User: What chemical problem does this site on a bacterial SRPBCC family protein pose for a nanobody?

Target: MERFIQSKIKLDQTVEQTWKLISTPGMLEQVHPFCKENKVVFWGEQHEKKDLLIYLNGLEYYREFTSWNAFKGYELKIGKEKGKKSRVVWEISARQEKSELKITVFPYESDKISKLIYFWAFQFYIRPLLKRYLNNVLKGIKWHLDKNEKVPRNQFGTHPWFS

Starting nanobody: QVQLVESGGGLVQAGGSLRLSCAASGRTSSNYTMGWFRQAPGKEREFVAAIILSGGSTYYADSVKGRFTISRDNAKNTVYLQMNSLKPEDTAVYYCAANLGSFLELFDENSRDYWGQGTQVTVSS

The two are predicted to dock like this:
């Protein structure tokens, strides 16, 4: 069973409005509190999509999409260009006439240290920091949808990996 | 940008000790994490040890755990690798590396942003 971190947020907007936002190329610049720049590399049909996320501290991650389901969500792999990738799933659910957005991360698991050490690092270091990250991204999406404004940098606090 | 210079390598008998140093210069930041990799002749480069920027947590490959100690002096932008109880199998070129990133990239050689030139460690039996 893969280890994962998951967070969700209730949105006051419809599934269609939520999908329109998260499916727009470059939208991370508008919603992501740790994003400095979000550049499209290519944006083809279905999952034939790739972009670059440049974080506030200069870290560069590529997102390579692996599935694309209109109005339901998408799946992608994220990480440094030549590095190992983590799997990420974005899912929209209906809430009557509103929506809910869930993001799940399946982090890359290194085989370079013992499984016992990795388990404890995951439970006490990776999980809390990735949960905080996901919460901040989801809050940024809600902020933008509710206010129609760009999310200020670090709006919900800083992050040791990304700020 | 960032330059890394290793020192402290050499020839030592099995059971002996060496201390490697890696000095970082140029556009450095306390947010960079640093670590050590090594490459024996004819083998792939492998992870040895790393130290996380926040909290100072350290991690080691199983083959060196209990024998090697990584430490960092942030004021001097320098990382040290104390190598004790050296074995002939530890013979390799030791590389210092630095990067920005999450914990997930710490052990991945392909995620390193900067590499030093390497310093030779030779352990005779």
């Amino acid at each position: 069973m893969e280890r994962f971190i998951q967070s969700k947020i209730k949105l006051d907007q419809t599934v269609e409005q939520t999908w329109k936002l998260i499916s727009t190329p470059g939208m991370l610049e508008q919603v992501h509190p740790f994003c400095k720049e979000n550049k499209v590399v290519f944006w083809g049909e279905q999952h034939e999509k790739k972009d670059l996320l440049i974080y506030l501290n200069g870290l560069e991650y590529y997102r390579e999409f692996t599935s694309w389901n209109a109005f339901k969500g998408y799946e992608l792999k994220i990480g440094k260009e030549k590095g190992k990738k983590s799997r990420v799933v974005w899912e929209i659910s209906a809430r009557q006439e509103k929506s809910e957005l869930k993001i799940t991360v399946f982090p890359y698991e290194s085989d370079k240290i013992s499984k016992l050490i990795y388990f404890w690092a995951f439970q006490f270091y990776i999980r809390p920091l990735l949960k905080r990250y996901l919460n901040n991204v989801l809050k940024g999406i809600k902020w933008h949808l509710d206010k129609n404004e760009k999310v200020p940098r670090n709006q919900f606090g800083t992050h040791p990996w990304f700020s | 940008q960032v330059q890394l210079v290793e020192s402290g390598g050499g020839l030592v008998q099995a059971g002996g000790s060496l201390r490697l140093s890696c000095a970082a210069s140029g556009r450095t930041s306390s947010n960079y994490t640093m670590g050590w990799f090594r490459q024996a002749p004819g083998k792939e480069r492998e992870f040895v040890a790393a130290i996380i920027l926040s909290g100072g947590s350290t991690y080691y490959a199983d083959s060196v755990k209990g024998r090697f100690t990584i430490s960092r002096d942030n004021a001097k932008n320098t990382v040290y690798l104390q190598m004790n109880s050296l074995k002939p199998e530890d013979t390799a070129v030791y590389y210092c590396a630095a990067n920005l990133g999450s914990f997930l990239e710490l052990f991945d050689e392909n995620s390193r942003d900067y590499w030093g030139q390497g310093t030779q460690v030779t352990v005779s039996s």

Reply: The site sets hydrophobic helical residues beside lysine-rich loops, so a binder must cover a greasy surface while accommodating charged neighbours. Every verdict on binding here rests on predicted structures, and neither structures nor outcomes are measured. Numbering is sequential along each chain.

User: In the binder, Gly101 grazes target Leu59 and Trp161, while Phe103 rests against target Ala121, Tyr125, Ile126 and Trp161. Glu105 hydrogen-bonds to target Tyr61, and Asp108 to the target's Lys84 backbone. What is the combined effect of Gly101→Asn, Phe103→Leu, Glu105→Ser and Asp108→Glu?

Reply: Very unfavourable: predicted binding suffers badly, and no reliable complex emerges. Lost aromatic packing or disrupted hydrogen bonds in CDR3 could be responsible. The starting design remains the incumbent, the best so far, on which the next variant builds.

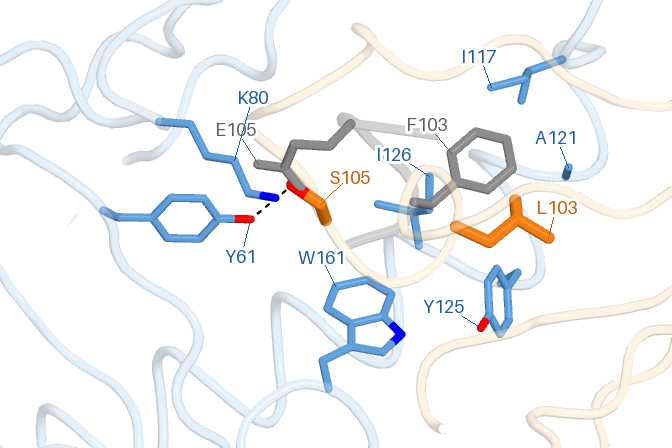
Phe103→Leu and Glu105→Ser with target Tyr61, Tyr125 and Trp161, showing old side chains in gray, new in orange and target residues in blue. In every panel, a dashed line is a polar contact in that particular model; only those that persist from model to model count as bonds in the text.

User: Binder Ser57 has no steady contact, Asn99 brushes target Lys80, and Ser111 hydrogen-bonds to that lysine through its backbone. Where does a variant with Ser57→Arg, Asn99→Asp, Glu105→Asp and Ser111→Ala land?

Reply: Above the incumbent in predicted binding, so all four changes carry forward. Arg57 lies against target Tyr125, and Asp99 forms a salt bridge with target Lys80. Asp105 keeps the bond to target Tyr61 and also meets the lysine, while Ala111 retains the backbone bond. Better charge pairing plausibly helps, though no change is isolated.

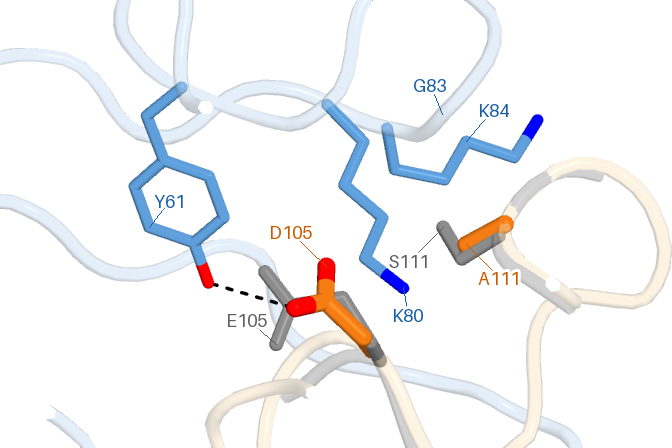
Glu105→Asp and Ser111→Ala with target Tyr61, Lys80, Gly83 and Lys84.

User: Binder Asn110 leans on target Lys82. Could Asn110→Gln boost binding?

Reply: No, predicted binding stays about level, and the incumbent stands. Glutamine touches the same lysine, suggesting room for a slightly longer amide.

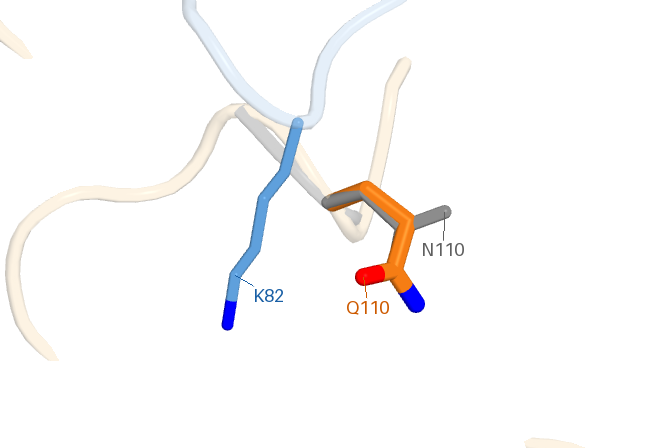
Asn110→Gln with target Lys82.

User: At that same contact, does Asn110→Asp leave binding intact?

Reply: Yes, predicted binding is essentially untouched, so Asn110 stays. Aspartate meets target Lys82 without forming a salt bridge, and binder Tyr59 loses contact with target Ile113 and Ile117. Placing an acid near a lysine apparently guarantees no gain.

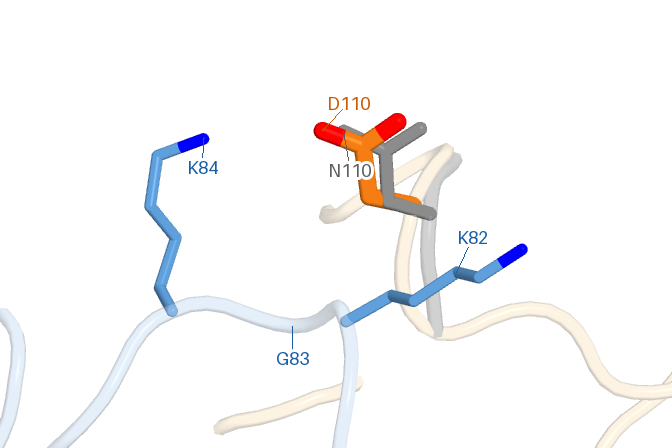
Asn110→Asp with target Lys82, Gly83 and Lys84.

User: Binder Asp108 hydrogen-bonds to the target's Lys84 backbone. Does Asp108→His reduce affinity?

Reply: Yes, predicted affinity falls sharply, with no dependable placement of the binder. The bulkier ring probably cannot reproduce the compact carboxylate's hydrogen bond.

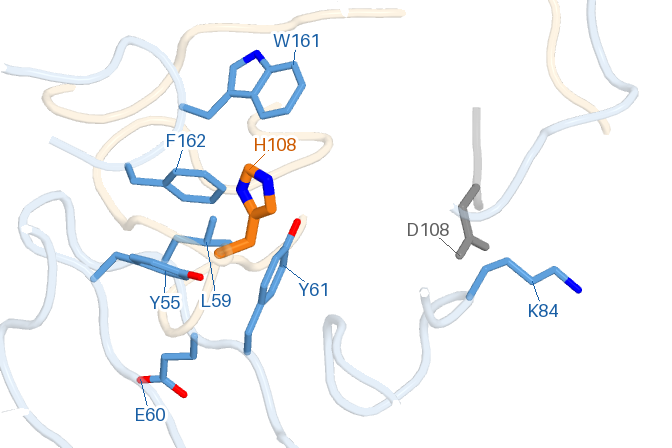
Asp108→His, laid onto the incumbent's pose, with target Tyr61, Lys84 and Trp161.

User: How would you characterise Asn110→Trp, at the contact with target Lys82?

Reply: As strongly unfavourable in the prediction, which yields no convincing complex. Since glutamine and aspartate are tolerated, the indole may be too large or too hydrophobic for this spot.

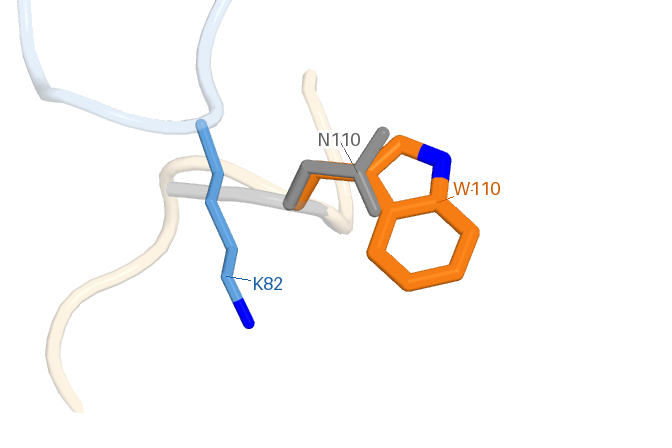
Asn110→Trp with target Lys82.

User: Binder Ile52 touches target Tyr125, and Leu100 touches target Leu59. The backbones of Leu100 and Ala111 bond to target Lys80, while Gly101 skims target Leu59 and Lys80. Where do Ile52→Tyr, Leu100→Asp, Gly101→Val and Ala111→His together land?

Reply: Far below the incumbent in predicted binding, without a trustworthy arrangement. Removing leucine's packing and crowding the loop around target Lys80 are plausible causes, but these changes cannot be separated.

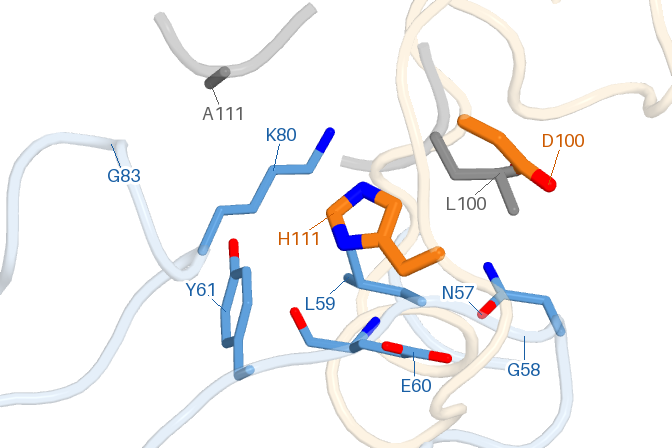
Ala111→His and Leu100→Asp, laid onto the incumbent's pose, with target Leu59, Tyr61 and Lys80.

User: Binder Phe107 sits against target Ser110, Lys112 and Ile113, while Arg57, Asp99 and Asp108 engage target Tyr125, Lys80 and Lys84, respectively. Could Arg57→Asp, Asp99→Thr, Phe107→Val and Asp108→Gln strengthen binding?

Reply: No, predicted binding is much weaker, and the binder's position becomes uncertain. Giving up a salt bridge, an aromatic ring and a backbone-binding carboxylate together probably removes too much support.

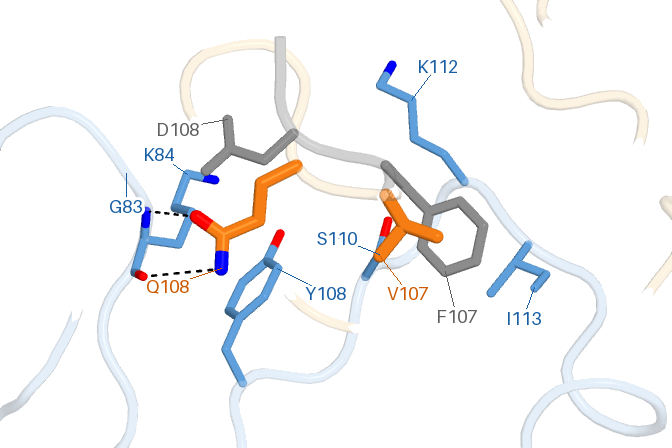
Asp108→Gln and Phe107→Val with target Lys84, Ser110, Lys112 and Ile113.

User: Does Phe107→His alone, at the patch formed by target Ser110, Lys112 and Ile113, leave binding intact?

Reply: No, it severely impairs predicted binding, leaving no credible pose. Histidine is aromatic but smaller and more polar, so the patch seems to need a hydrophobic ring, which suits isoleucine and lysine's hydrocarbon stem.

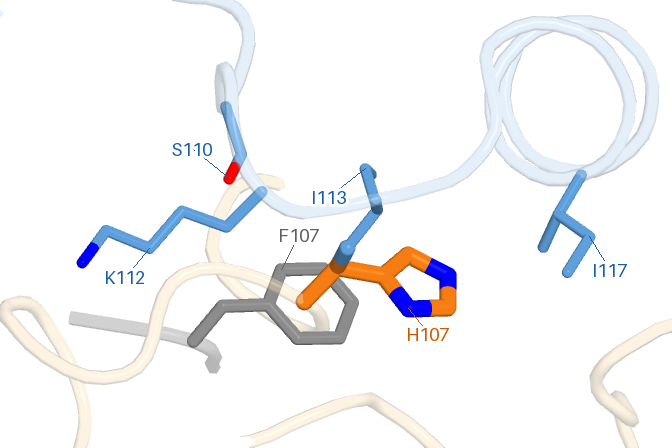
Phe107→His with target Ser110, Lys112, Ile113 and Ile117.

User: Binder Asp99, Leu100 and Gly101 gather around target Lys80, with Phe107 on the patch just described. Do Asp99→Tyr, Leu100→Asp, Gly101→Met and Phe107→Glu reduce affinity?

Reply: Yes, computed affinity drops steeply, and no reliable geometry remains. The variant removes the salt-bridging acid and charges two hydrophobic contact positions, any of which might hurt.

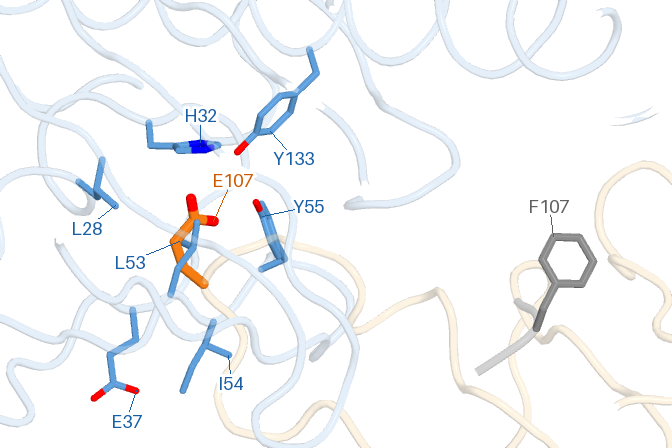
Phe107→Glu, laid onto the incumbent's pose, with target residues including His32, Glu37 and Tyr55.

User: Binder Tyr59 contacts target Ile113 and Ile117, and Ser102 bonds to target Tyr61 and touches target Trp161. Phe103 covers the cluster around target Tyr125, and Leu104 meets target Pro107 and Ile126. What is the effect of Tyr59→Phe, Ser102→Val, Phe103→Val and Leu104→Phe?

Reply: Unfavourable: predicted binding suffers. Phe59 shifts to target Ala121, which Val103 fails to reach. Val102 touches target Trp161 and Phe162 but lacks the hydrogen bond, and Phe104 adds target Trp161. Elsewhere, binder Phe107 loses target Lys112, while Asp108 gains packing against target Lys84. The new contacts may not repay the lost hydroxyl at 102 and ring at 103.

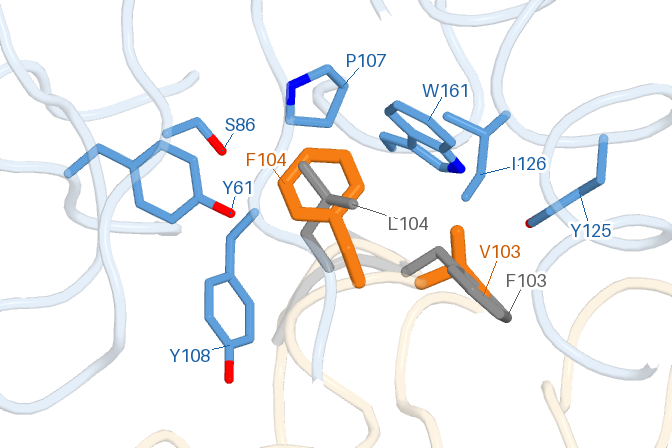
Leu104→Phe and Phe103→Val with target Pro107, Tyr125, Ile126 and Trp161.

User: Binder Gly55, in CDR2, makes no consistent target contact. Where does Gly55→Asp land?

Reply: Above the incumbent in predicted binding, so this variant takes over. Asp55 only grazes target Tyr125. Binder Lys65 gains target Ile117 as Tyr59 loses it, and Ser102 gains target Phe162. These contacts do not clearly explain the improvement; replacing a flexible glycine might steady the loop.

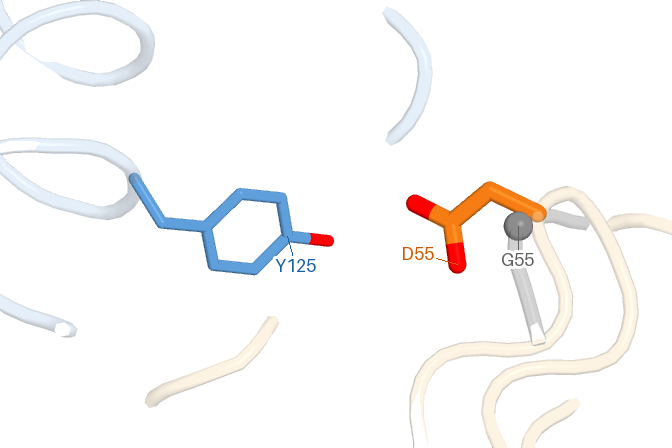
Gly55→Asp with target Tyr125.

User: Binder Asp105 hydrogen-bonds to target Tyr61 and lies against target Lys80. Could Asp105→Tyr boost binding?

Reply: No, it is predicted to reduce binding. Tyrosine spreads across target Tyr61, Gly79, Lys84, Lys85 and Tyr108, and hydrogen-bonds to target Ser86 and the target's Ile78 backbone. However, the bond to target Tyr61 disappears, as does binder Leu100's bond to target Lys80. Binder Leu104 also trades target Ile126 for Leu130 and Trp161. The larger ring seems to win its contacts by disturbing more useful ones.

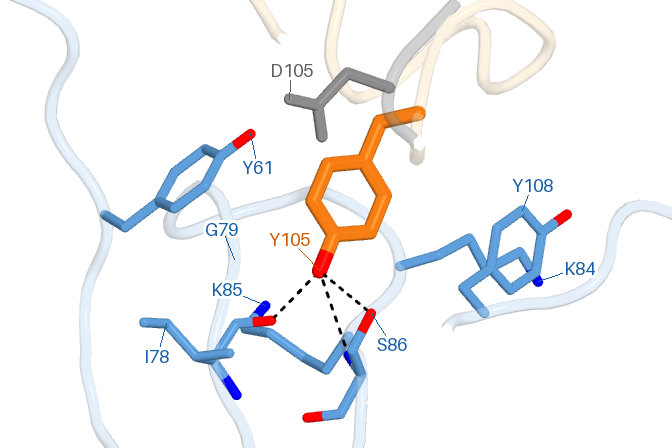
Asp105→Tyr with target Tyr61, Ile78, Lys84, Ser86 and Tyr108.

User: Binder Asn31 brushes target Asn57, Pro160 and Ser163, and Leu106 has no stable partner. Asp99 and Asn110 engage target Lys80 and Lys82, respectively. Do Asn31→Leu, Asp99→Leu, Leu106→Ala and Asn110→Gly leave binding intact?

Reply: No, predicted binding is greatly impaired, and the binder docks differently. Leu99 meets target Ile113, Ala106 skims target Tyr108, Ser110 and Ile113, and Leu31 and Gly110 lack steady contacts. The missing salt bridge is one possible cause.

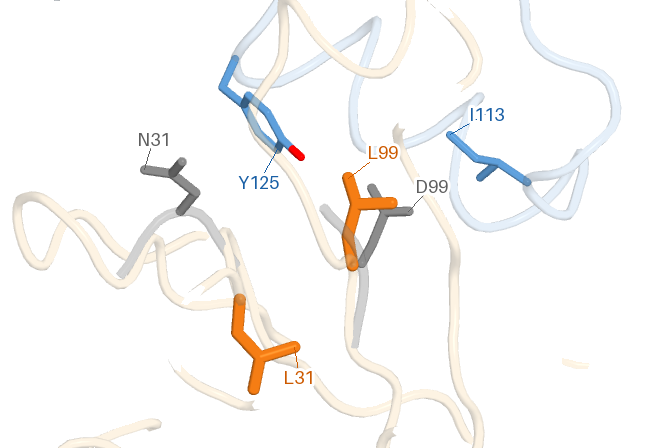
Asp99→Leu and Asn31→Leu with target Ile113 and Tyr125, the old binder laid onto the new pose.

User: Does Asp99→Leu alone, replacing that partner of target Lys80, reduce affinity?

Reply: Yes, predicted affinity falls a long way. The pose again changes, with Leu99 against target Ile113 and Ile117. This change alone suffices for a large loss, suggesting that the salt bridge helps orient the binder.

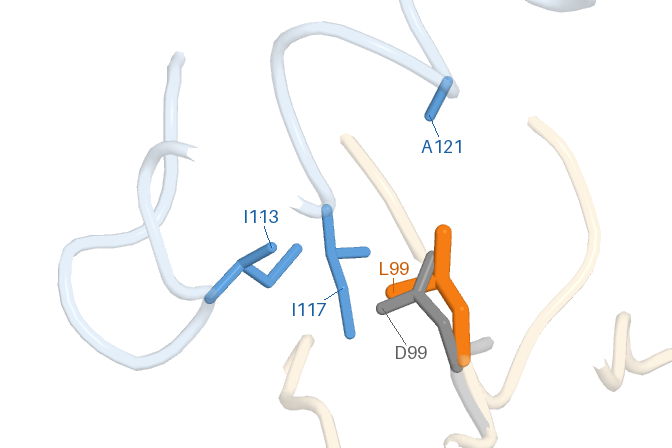
Asp99→Leu with target Ile113, Ile117 and Ala121, the old binder laid onto the new pose.

User: Which design comes out best overall?

Reply: The one carrying Gly55→Asp, Ser57→Arg, Asn99→Asp, Glu105→Asp and Ser111→Ala. Its predicted binding is far better than the starting design's, although confidence in its modelled interface is only moderate.

Final nanobody: QVQLVESGGGLVQAGGSLRLSCAASGRTSSNYTMGWFRQAPGKEREFVAAIILSDGRTYYADSVKGRFTISRDNAKNTVYLQMNSLKPEDTAVYYCAADLGSFLDLFDENARDYWGQGTQVTVSS

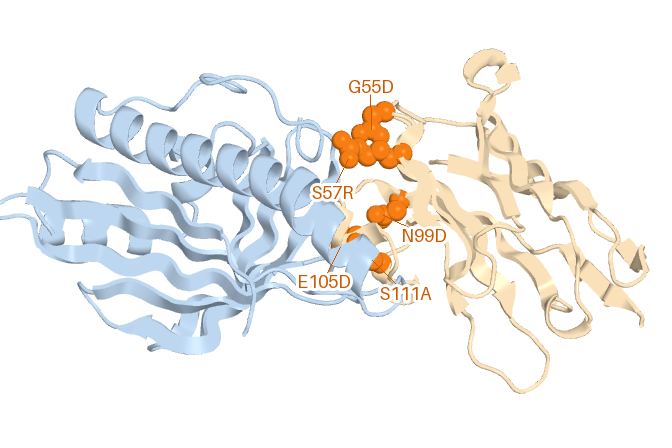
The final complex, with the target pale blue, the binder pale orange and side chains that differ from the start as orange spheres.

User: What does this target want from a binder?

Reply: The predictions favour a CDR3 that combines short acids with hydrophobic side chains. Binder Asp99 and Asp113 form salt bridges with target Lys80, which also bonds to the binder's backbone at 100 and 111. Ser102 and Asp105 hydrogen-bond to target Tyr61, and Asp108 to the target's Lys84 backbone.

For packing, they favour Phe103 and Leu104 around target Ile126, and Phe107 against target Lys112 and Ile113. In CDR2, Ile52 and Arg57 meet target Tyr125, and aspartate is preferred to glycine at 55. Single changes support the choices at binder positions 55, 99, 105, 107 and 108, and a modest polar residue at 110; the rest are inferred from contacts or grouped changes.

They disfavour leucine at binder position 99, tyrosine at 105, histidine at 107 or 108, and tryptophan at 110. Preserving the polar network around target Lys80 and Tyr61 appears to matter more than adding contacts.